# Nanobody edits against a Strongyloididae SAM domain-containing protein

The target was a SAM domain-containing protein from Strongyloididae, a family of nematodes. The sequence used may represent just one domain of the full protein.

Target sequence: MSRPYKINFHRPMCFWNANEVEAWLKIKKPKLALRYSGIFINNYVTGRVLVDLTEADLAEIGVNNHEERQELLVEIKKGRLTSDLDEMMKLKDI

The binder was a nanobody (VHH) of 126 residues.

Starting design: QVQLQESGGGLVQAGGSLRLSCAASGGTINDYSMAWFRQAPGKAREFAAGILRGGTGTDYEDSVKGRFTISRDNAKNTMYLQMNSLKPEDTAVYYCAAQPVGLRRYLGKLELYEYWGKGTQVTVSS

In silico complex, binder last:
């Protein structure tokens, strides 16, 4: 029985590999993942790249719809905030 | 493993031209963005020109814009750098390099390049 990898929200988003980014997109925005996960993989969008993506970058790799680019950028921003809060909570528990 | 080999370096007078080639083996360049970096004596290795894996996006260091043209031929598994109007300050070892990231903003990010050639010397005399 095959299971998808669970995203490790305790590791900062910027350290994710390309497969973890793909898994995250499939979980957060499955319809966008059906359309765009291939171009994320093909352009080697790792967590390091993902956290710095701009709307121009998304258009460059083939996300040609403005509303879909904005939807992706919102999810990226949310993921960055979640990662930052998790890191702050870890430091607080030390 | 992609292996990269530069050729076409040499000695040329100021104002002259050279064409560098970067032939790949052990794998295809189709899925890689490619670049030329250069290192003058006593200086850090610096970005000169880059080209996206799709071949349509390029970027150039300001001092070479308009004089250098990067191109690729995926069928020949080779990248090129046409260098015109050469100046003594273009003297350096030129390295070809490959990385998987398909975004123009990352063409100059030296730390993202996974494969490197051994370099070819370009010397421009006055």
């Amino acid at each position: 029985m095959s299971r998808p990898y669970k995203i490790n929200f305790h590791r900062p988003m910027c350290f994710w590999n390309a497969n973890e980014v793909e898994a995250w997109l499939k979980i957060k925005k499955p319809k966008l993942a059906l359309r765009y996960s291939g171009i994320f993989i093909n352009n080697y969008v790792t967590g390091r790249v993902l956290v710095d993506l701009t709307e121009a970058d998304l258009a460059e790799i083939g996300v040609n719809n403005h509303e879909e680019r904005q939807e992706l950028l919102v999810e990226i921003k949310k993921g960055r905030l979640t990662s930052d809060l998790d890191e702050m909570m870890k430091l607080k528990d030390i | 493993q992609v292996q990269l080999q530069e050729s076409g370096g040499g000695l040329v007078q100021a104002g002259g031209s050279l064409r560098l080639s970067c032939a790949a083996s052990g794998g295809t360049i189709n899925d890689y963005s490619m670049a030329w970096f250069r290192q003058a004596p006593g200086k850090a290795r610096e970005f000169a020109a880059g080209i996206l894996r799709g071949g349509t996006g390029t970027d150039y260091e300001d001092s070479v814009k308009g004089r250098f043209t990067i191109s690729r031929d995926n069928a020949k598994n080779t990248m090129y750098l046409q260098m015109n109007s050469l100046k003594p300050e273009d003297t350096a070892v030129y390295y070809c390099a490959a990385q998987p990231v398909g975004l123009r903003r990352y063409l100059g990010k030296l730390e993202l390049y996974e494969y490197w050639g051994k370099g070819t010397q370009v010397t421009v005399s006055s």

Residues are numbered sequentially along each chain, with no antibody numbering scheme. The site on the target comprised N42, N43, R48, V49, D52, D57, E60 and I61 in helices, along with Y44, V45, L53 and T54 in loops. It thus offered amides, hydrophobic side chains, several acids and an arginine.

None of these nanobodies was made or assayed, so every structure and every effect on binding is a prediction. At each step a script made an edit to the working design, meaning the best one so far, and the variant was compared with it.

## Step 1: Y106D

In the starting design, the binder's Y106, in CDR3, packed against the target's V49. Replacing it with aspartate was predicted to impair binding severely, and the edit was dropped.

The variant could not be placed on the target with confidence, so it had no contacts to read. A plausible cause was the new negative charge, which would have sat beside hydrophobic V49 and near the target's own acidic D52.

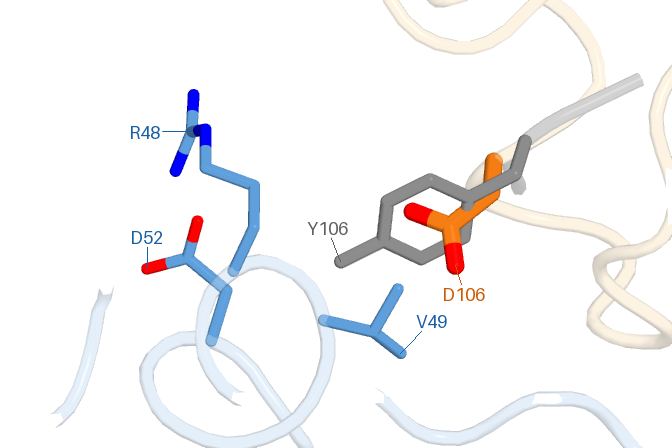
Y106D near the target's R48, V49 and D52, with the old side chain in gray, the new one in orange and target residues in blue. In every panel, a dashed line is a polar contact in that particular model; only those that persist from model to model count as bonds in the text.

## Step 2: L103I

The binder's L103, also in CDR3, rested against the target's D57, E60 and I61. The change to its isomer isoleucine was computed to be favorable, and L103I entered the working design.

I103 still lay against D57 and I61 but no longer against E60, so the gain did not come from additional partners. Isoleucine branches closer to the backbone, and it may have fitted this surface better or restricted the loop in a useful way.

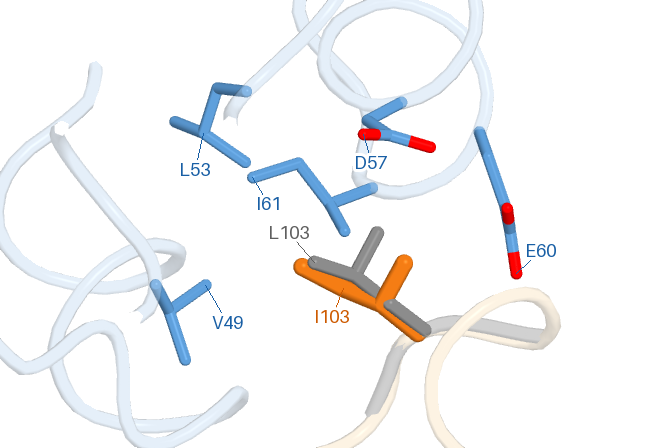
L103I with the target's V49, L53, D57, E60 and I61.

## Step 3: R104P

The backbone of the binder's next residue, R104, was hydrogen-bonded to the target's E60. Proline here was predicted to impair binding by a wide margin, so arginine stayed.

P104 leaned on E60 without forming the hydrogen bond. Proline has no backbone NH to donate to a carboxylate, which probably explained much of the loss. It also removed a positive charge next to an acid and may have distorted the loop.

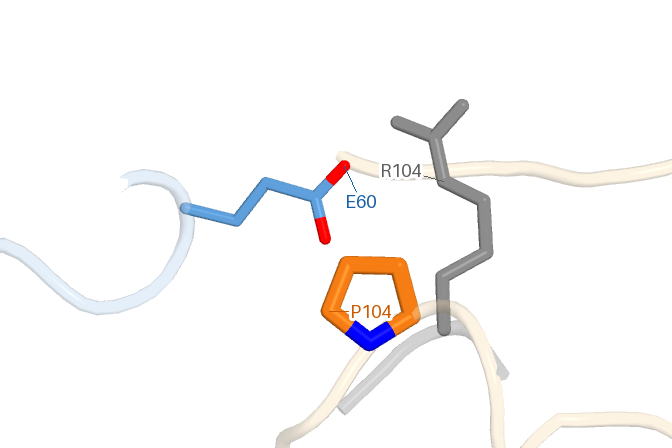
R104P beside the target's E60.

## Step 4: G102A

G102 in the binder's CDR3 made a backbone-to-backbone hydrogen bond with the target's N43. With alanine in its place, predicted binding was essentially unchanged, and the working design kept glycine.

A102 preserved the hydrogen bond and brought its methyl group against N43. The position evidently had room for a small side chain, although this extra packing gave no clear benefit.

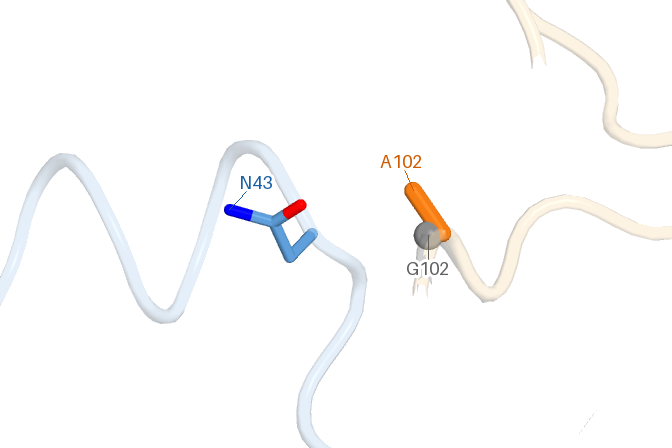
G102A beside the target's N43.

## Step 5: G102N

The same glycine, held to N43 through its backbone alone, was next changed to asparagine. This edit was predicted to improve binding, and it joined L103I in the working design.

N102 kept the backbone bond, packed against N43 and added a side-chain hydrogen bond to it. Since packing alone had done little for alanine, the amide was the likely source of the gain. It can both donate and accept hydrogen bonds, which suits a partner that is itself an asparagine.

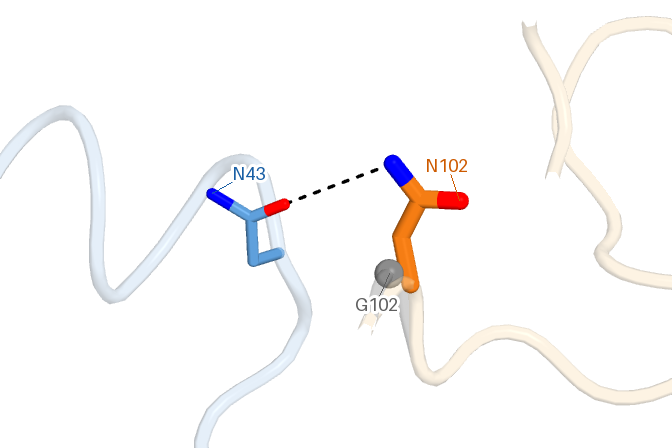
G102N beside the target's N43.

## Step 6: R53E

From CDR2, the binder's R53 formed a hydrogen bond to the backbone of the target's N42. Reversing its charge with glutamate was computed to be strongly unfavorable, and the edit was discarded.

No reliable binding geometry emerged for this variant. Arginine presumably donated its hydrogen bond to a backbone carbonyl. Glutamate could not do that, and would instead have pointed a negative charge toward the carbonyl oxygen.

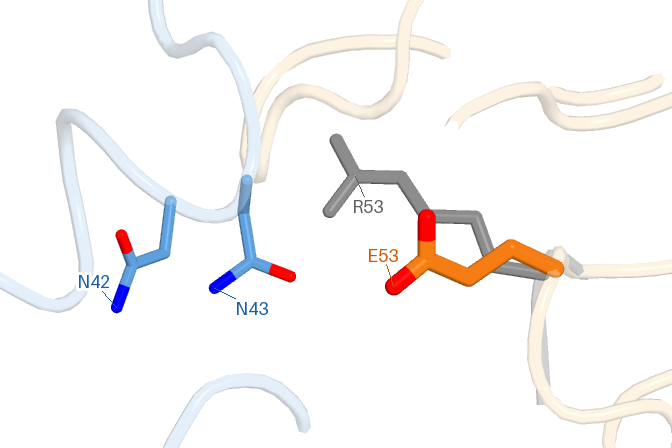
R53E near the target's N42 and N43, with the variant laid onto the earlier design's pose.

## Step 7: E114D

E114, late in the binder's CDR3, only grazed the target's Y44. Shortening it to aspartate was computed to be about neutral, and glutamate was retained.

D114 had no persistent contact with the target. The brush with Y44 had apparently contributed little, as might be expected at the rim of an interface.

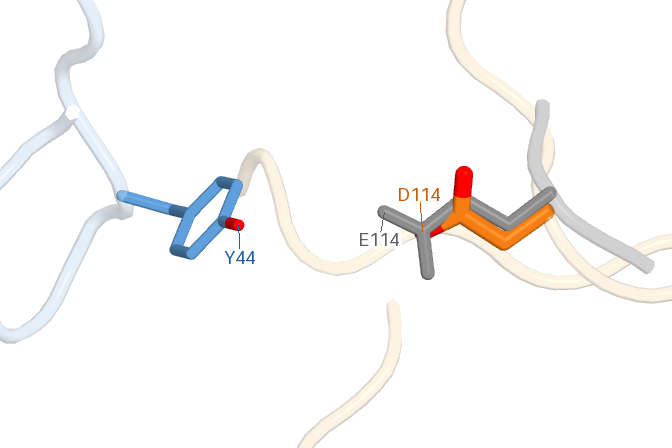
E114D near the target's Y44.

## Step 8: R104P

Proline was tried at binder position 104 again, this time with N102 present. In this background R104 held the target's E60 through a salt bridge as well as the backbone hydrogen bond. The edit was again predicted to impair binding greatly and was not kept.

P104 was left with only packing against E60. Nearby, the binder's R105 gained a salt bridge to the target's D52, while Y106 gained a hydrogen bond and packing with that same acid. These additions did not compensate, which suggested that the polar link to E60, or the loop shape behind it, mattered more.

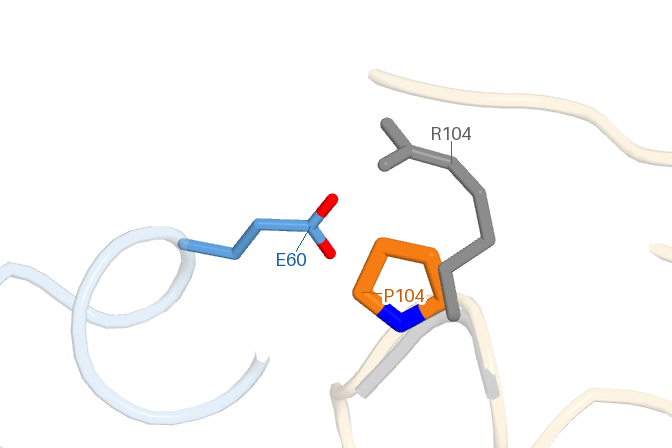
R104P beside the target's E60, in the design carrying N102.

## Step 9: Q99R

The binder's Q99, near the start of CDR3, had no lasting contact with the target. Arginine at this position was computed to be highly unfavorable, so the working design stood.

R99 did not engage the target steadily either. Elsewhere, the binder's R53 gained packing against the target's N42, and R105 and Y106 gained a salt bridge and a hydrogen bond, respectively, to D52. The contacts did not explain the result. One possibility was that a long, charged side chain disturbed the way CDR3 folded against the rest of the nanobody.

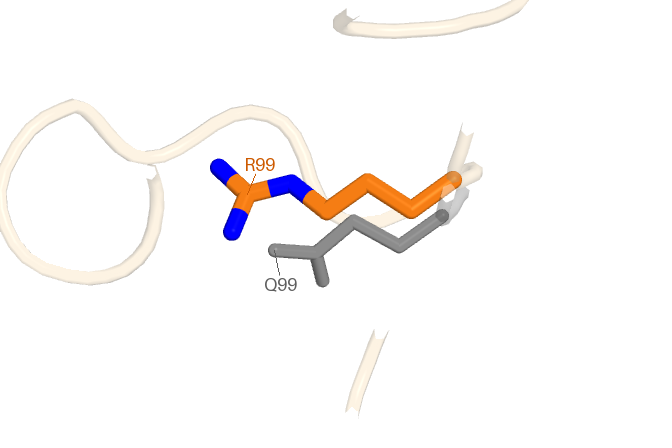
Q99R, with no target residue close enough to be drawn.

## Step 10: E114R

The binder's E114, in marginal contact with the target's Y44, was changed to the oppositely charged arginine. Predicted binding hardly moved, and the edit was not carried forward.

R114 reached Y44 with a hydrogen bond, perhaps too exposed to water to be worth much. Glutamate, aspartate and arginine had all performed similarly, so this position seemed insensitive to both length and charge.

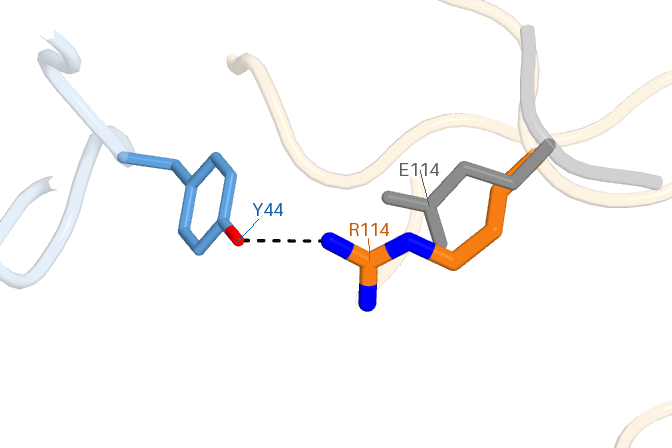
E114R near the target's Y44.

## Step 11: R53K

Lysine replaced the binder's R53, the CDR2 residue bonded to the backbone of the target's N42. The computed effect was neutral, and arginine remained.

K53 made the same hydrogen bond. Set beside R53E, this suggested that the position needed a long, positively charged donor, and that either basic residue could supply one.

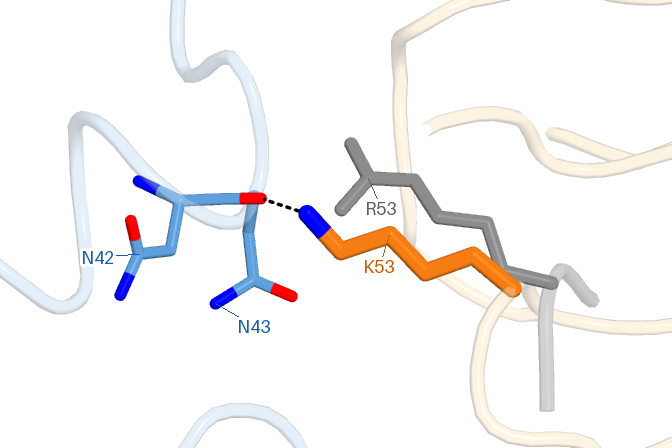
R53K near the target's N42 and N43.

## Step 12: N102T

The binder's N102 engaged the target's N43 through backbone and side-chain hydrogen bonds and through packing. A switch to threonine was predicted to impair binding sharply, and asparagine was kept.

T102 still hydrogen-bonded to N43, but the backbone-to-backbone bond and the packing were gone. Its branch next to the main chain may have pushed the loop out of alignment. A side-chain hydrogen bond was apparently no substitute for the backbone pairing that glycine, alanine and asparagine had all allowed.

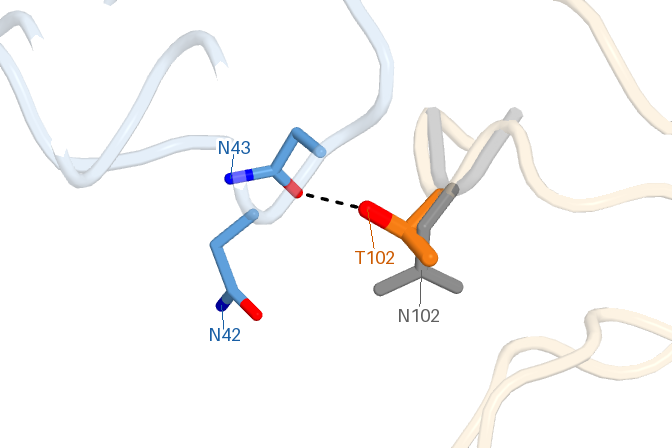
N102T near the target's N42 and N43.

## Step 13: I103S

The binder's I103, lying against the target's D57 and I61, was changed to serine. The computation found this very unfavorable, and isoleucine stayed.

The model gave no trustworthy arrangement of the complex. Serine is small and polar, and it probably left uncovered the surface around I61 that leucine and isoleucine had buried. Hydrophobic bulk here appeared to anchor the loop.

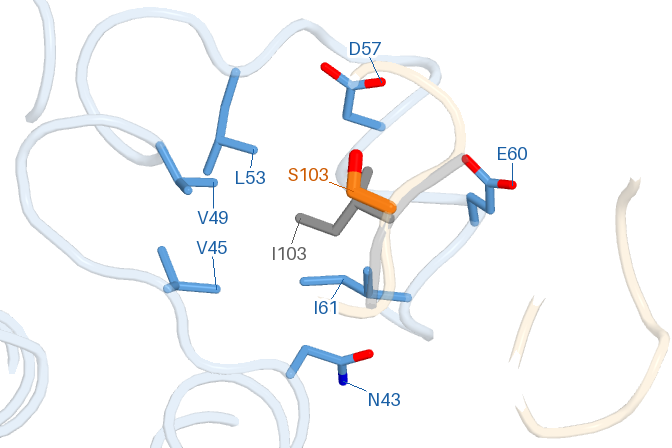
I103S among the target's N43, V45, V49, L53, D57, E60 and I61.

## Step 14: N102H

Histidine was tried in place of the binder's N102, which was packed against the target's N43 and hydrogen-bonded to it by backbone and side chain. A large impairment of binding was predicted, and the edit was set aside.

H102 kept the backbone bond and the packing but lost the side-chain hydrogen bond. Farther along CDR3, E111 lost its salt bridge to the target's R48, and L112 came to rest against R48. The missing bond to N43 was unlikely to be the whole cause, since glycine and alanine had been tolerated without it. The bulkier ring may have shifted the loop, at the cost of the salt bridge.

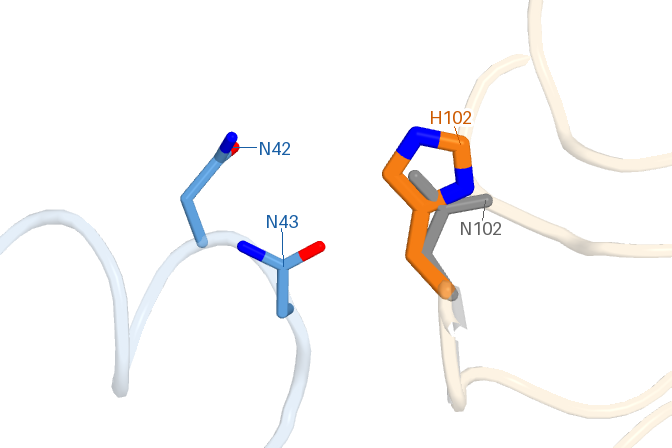
N102H near the target's N42 and N43.

## Step 15: Y106V

In the working design, the binder's Y106 packed against the target's V49 and hydrogen-bonded to its backbone. Valine left predicted binding about where it was, so tyrosine was retained.

V106 had no consistent contact with the target, while its neighbor R105 gained packing against D52 and D57, which may have offset the loss. The ring and its hydroxyl were therefore dispensable in the model. This pointed to the added charge, more than the missing ring, as the problem with Y106D.

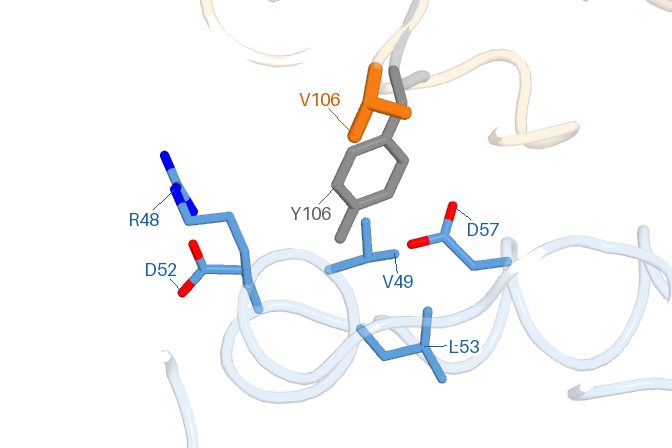
Y106V near the target's R48, V49, D52, L53 and D57.

## Step 16: Y106F

The binder's Y106, with its packing and hydrogen bond to the target's V49, was changed to phenylalanine, removing just the hydroxyl. This was computed to be favorable, and Y106F became part of the working design.

F106 gave up the hydrogen bond but packed against D52 and L53 as well as V49, and R105 gained a salt bridge to D52. Without a hydroxyl to satisfy, the ring probably settled more fully onto the hydrophobic patch, which valine had been too short to reach.

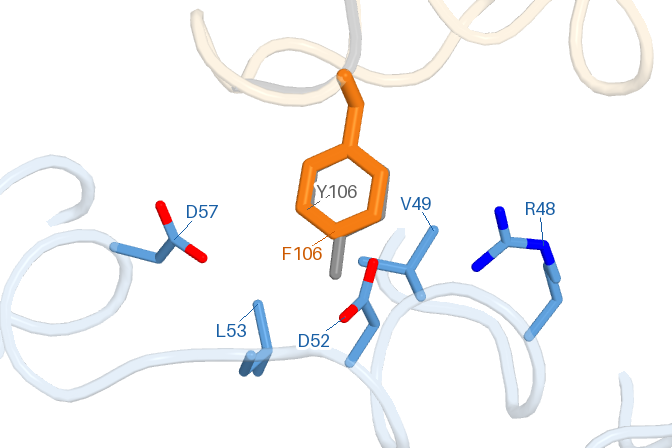
Y106F near the target's R48, V49, D52, L53 and D57.

## The resulting design

The best design carried G102N+L103I+Y106F, all in CDR3. It was predicted to bind far better than the starting nanobody, and its interface was modelled with confidence.

Final design: QVQLQESGGGLVQAGGSLRLSCAASGGTINDYSMAWFRQAPGKAREFAAGILRGGTGTDYEDSVKGRFTISRDNAKNTMYLQMNSLKPEDTAVYYCAAQPVNIRRFLGKLELYEYWGKGTQVTVSS

In this model N102 retained its backbone bond and packing with N43. The side-chain hydrogen bond seen earlier was absent, so that explanation for asparagine's advantage remained tentative.

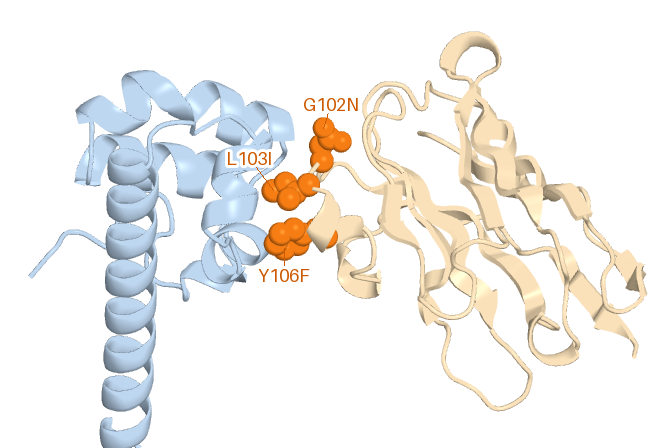
The whole final complex, with the target in pale blue, the binder in pale orange and the side chains that differ from the start as orange spheres.

## What this target wants from a binder

The predictions favored an interface carried mainly by binder positions 100 to 106 in CDR3, supported by position 53 in CDR2. Position 102 did best as asparagine, with its backbone paired to the target's N43. Position 103 needed hydrophobic bulk against D57 and I61, with isoleucine ahead of leucine. Position 104 favored arginine over proline, keeping a backbone hydrogen bond to E60. At 106, phenylalanine best covered V49 and L53, and at 53 either arginine or lysine served as a donor to the N42 backbone.

Other contacts in the final model were never probed by edits. The binder's P100 and V101 lay against the target's Y44, with V101 also on V49, while R105 formed salt bridges with D52 and D57, and E111 paired with R48. The binder's K109 sat close to R48, a possible repulsion that also went untested.

The predictions argued against acids at 53 and 106, threonine or histidine at 102, serine at 103, proline at 104 and arginine at 99, even though that last position made no steady contact. Position 114 accepted either charge without benefit. Overall, they favored well-fitted hydrophobic side chains and intact backbone hydrogen bonds, and additional contacts alone did not ensure better predicted binding.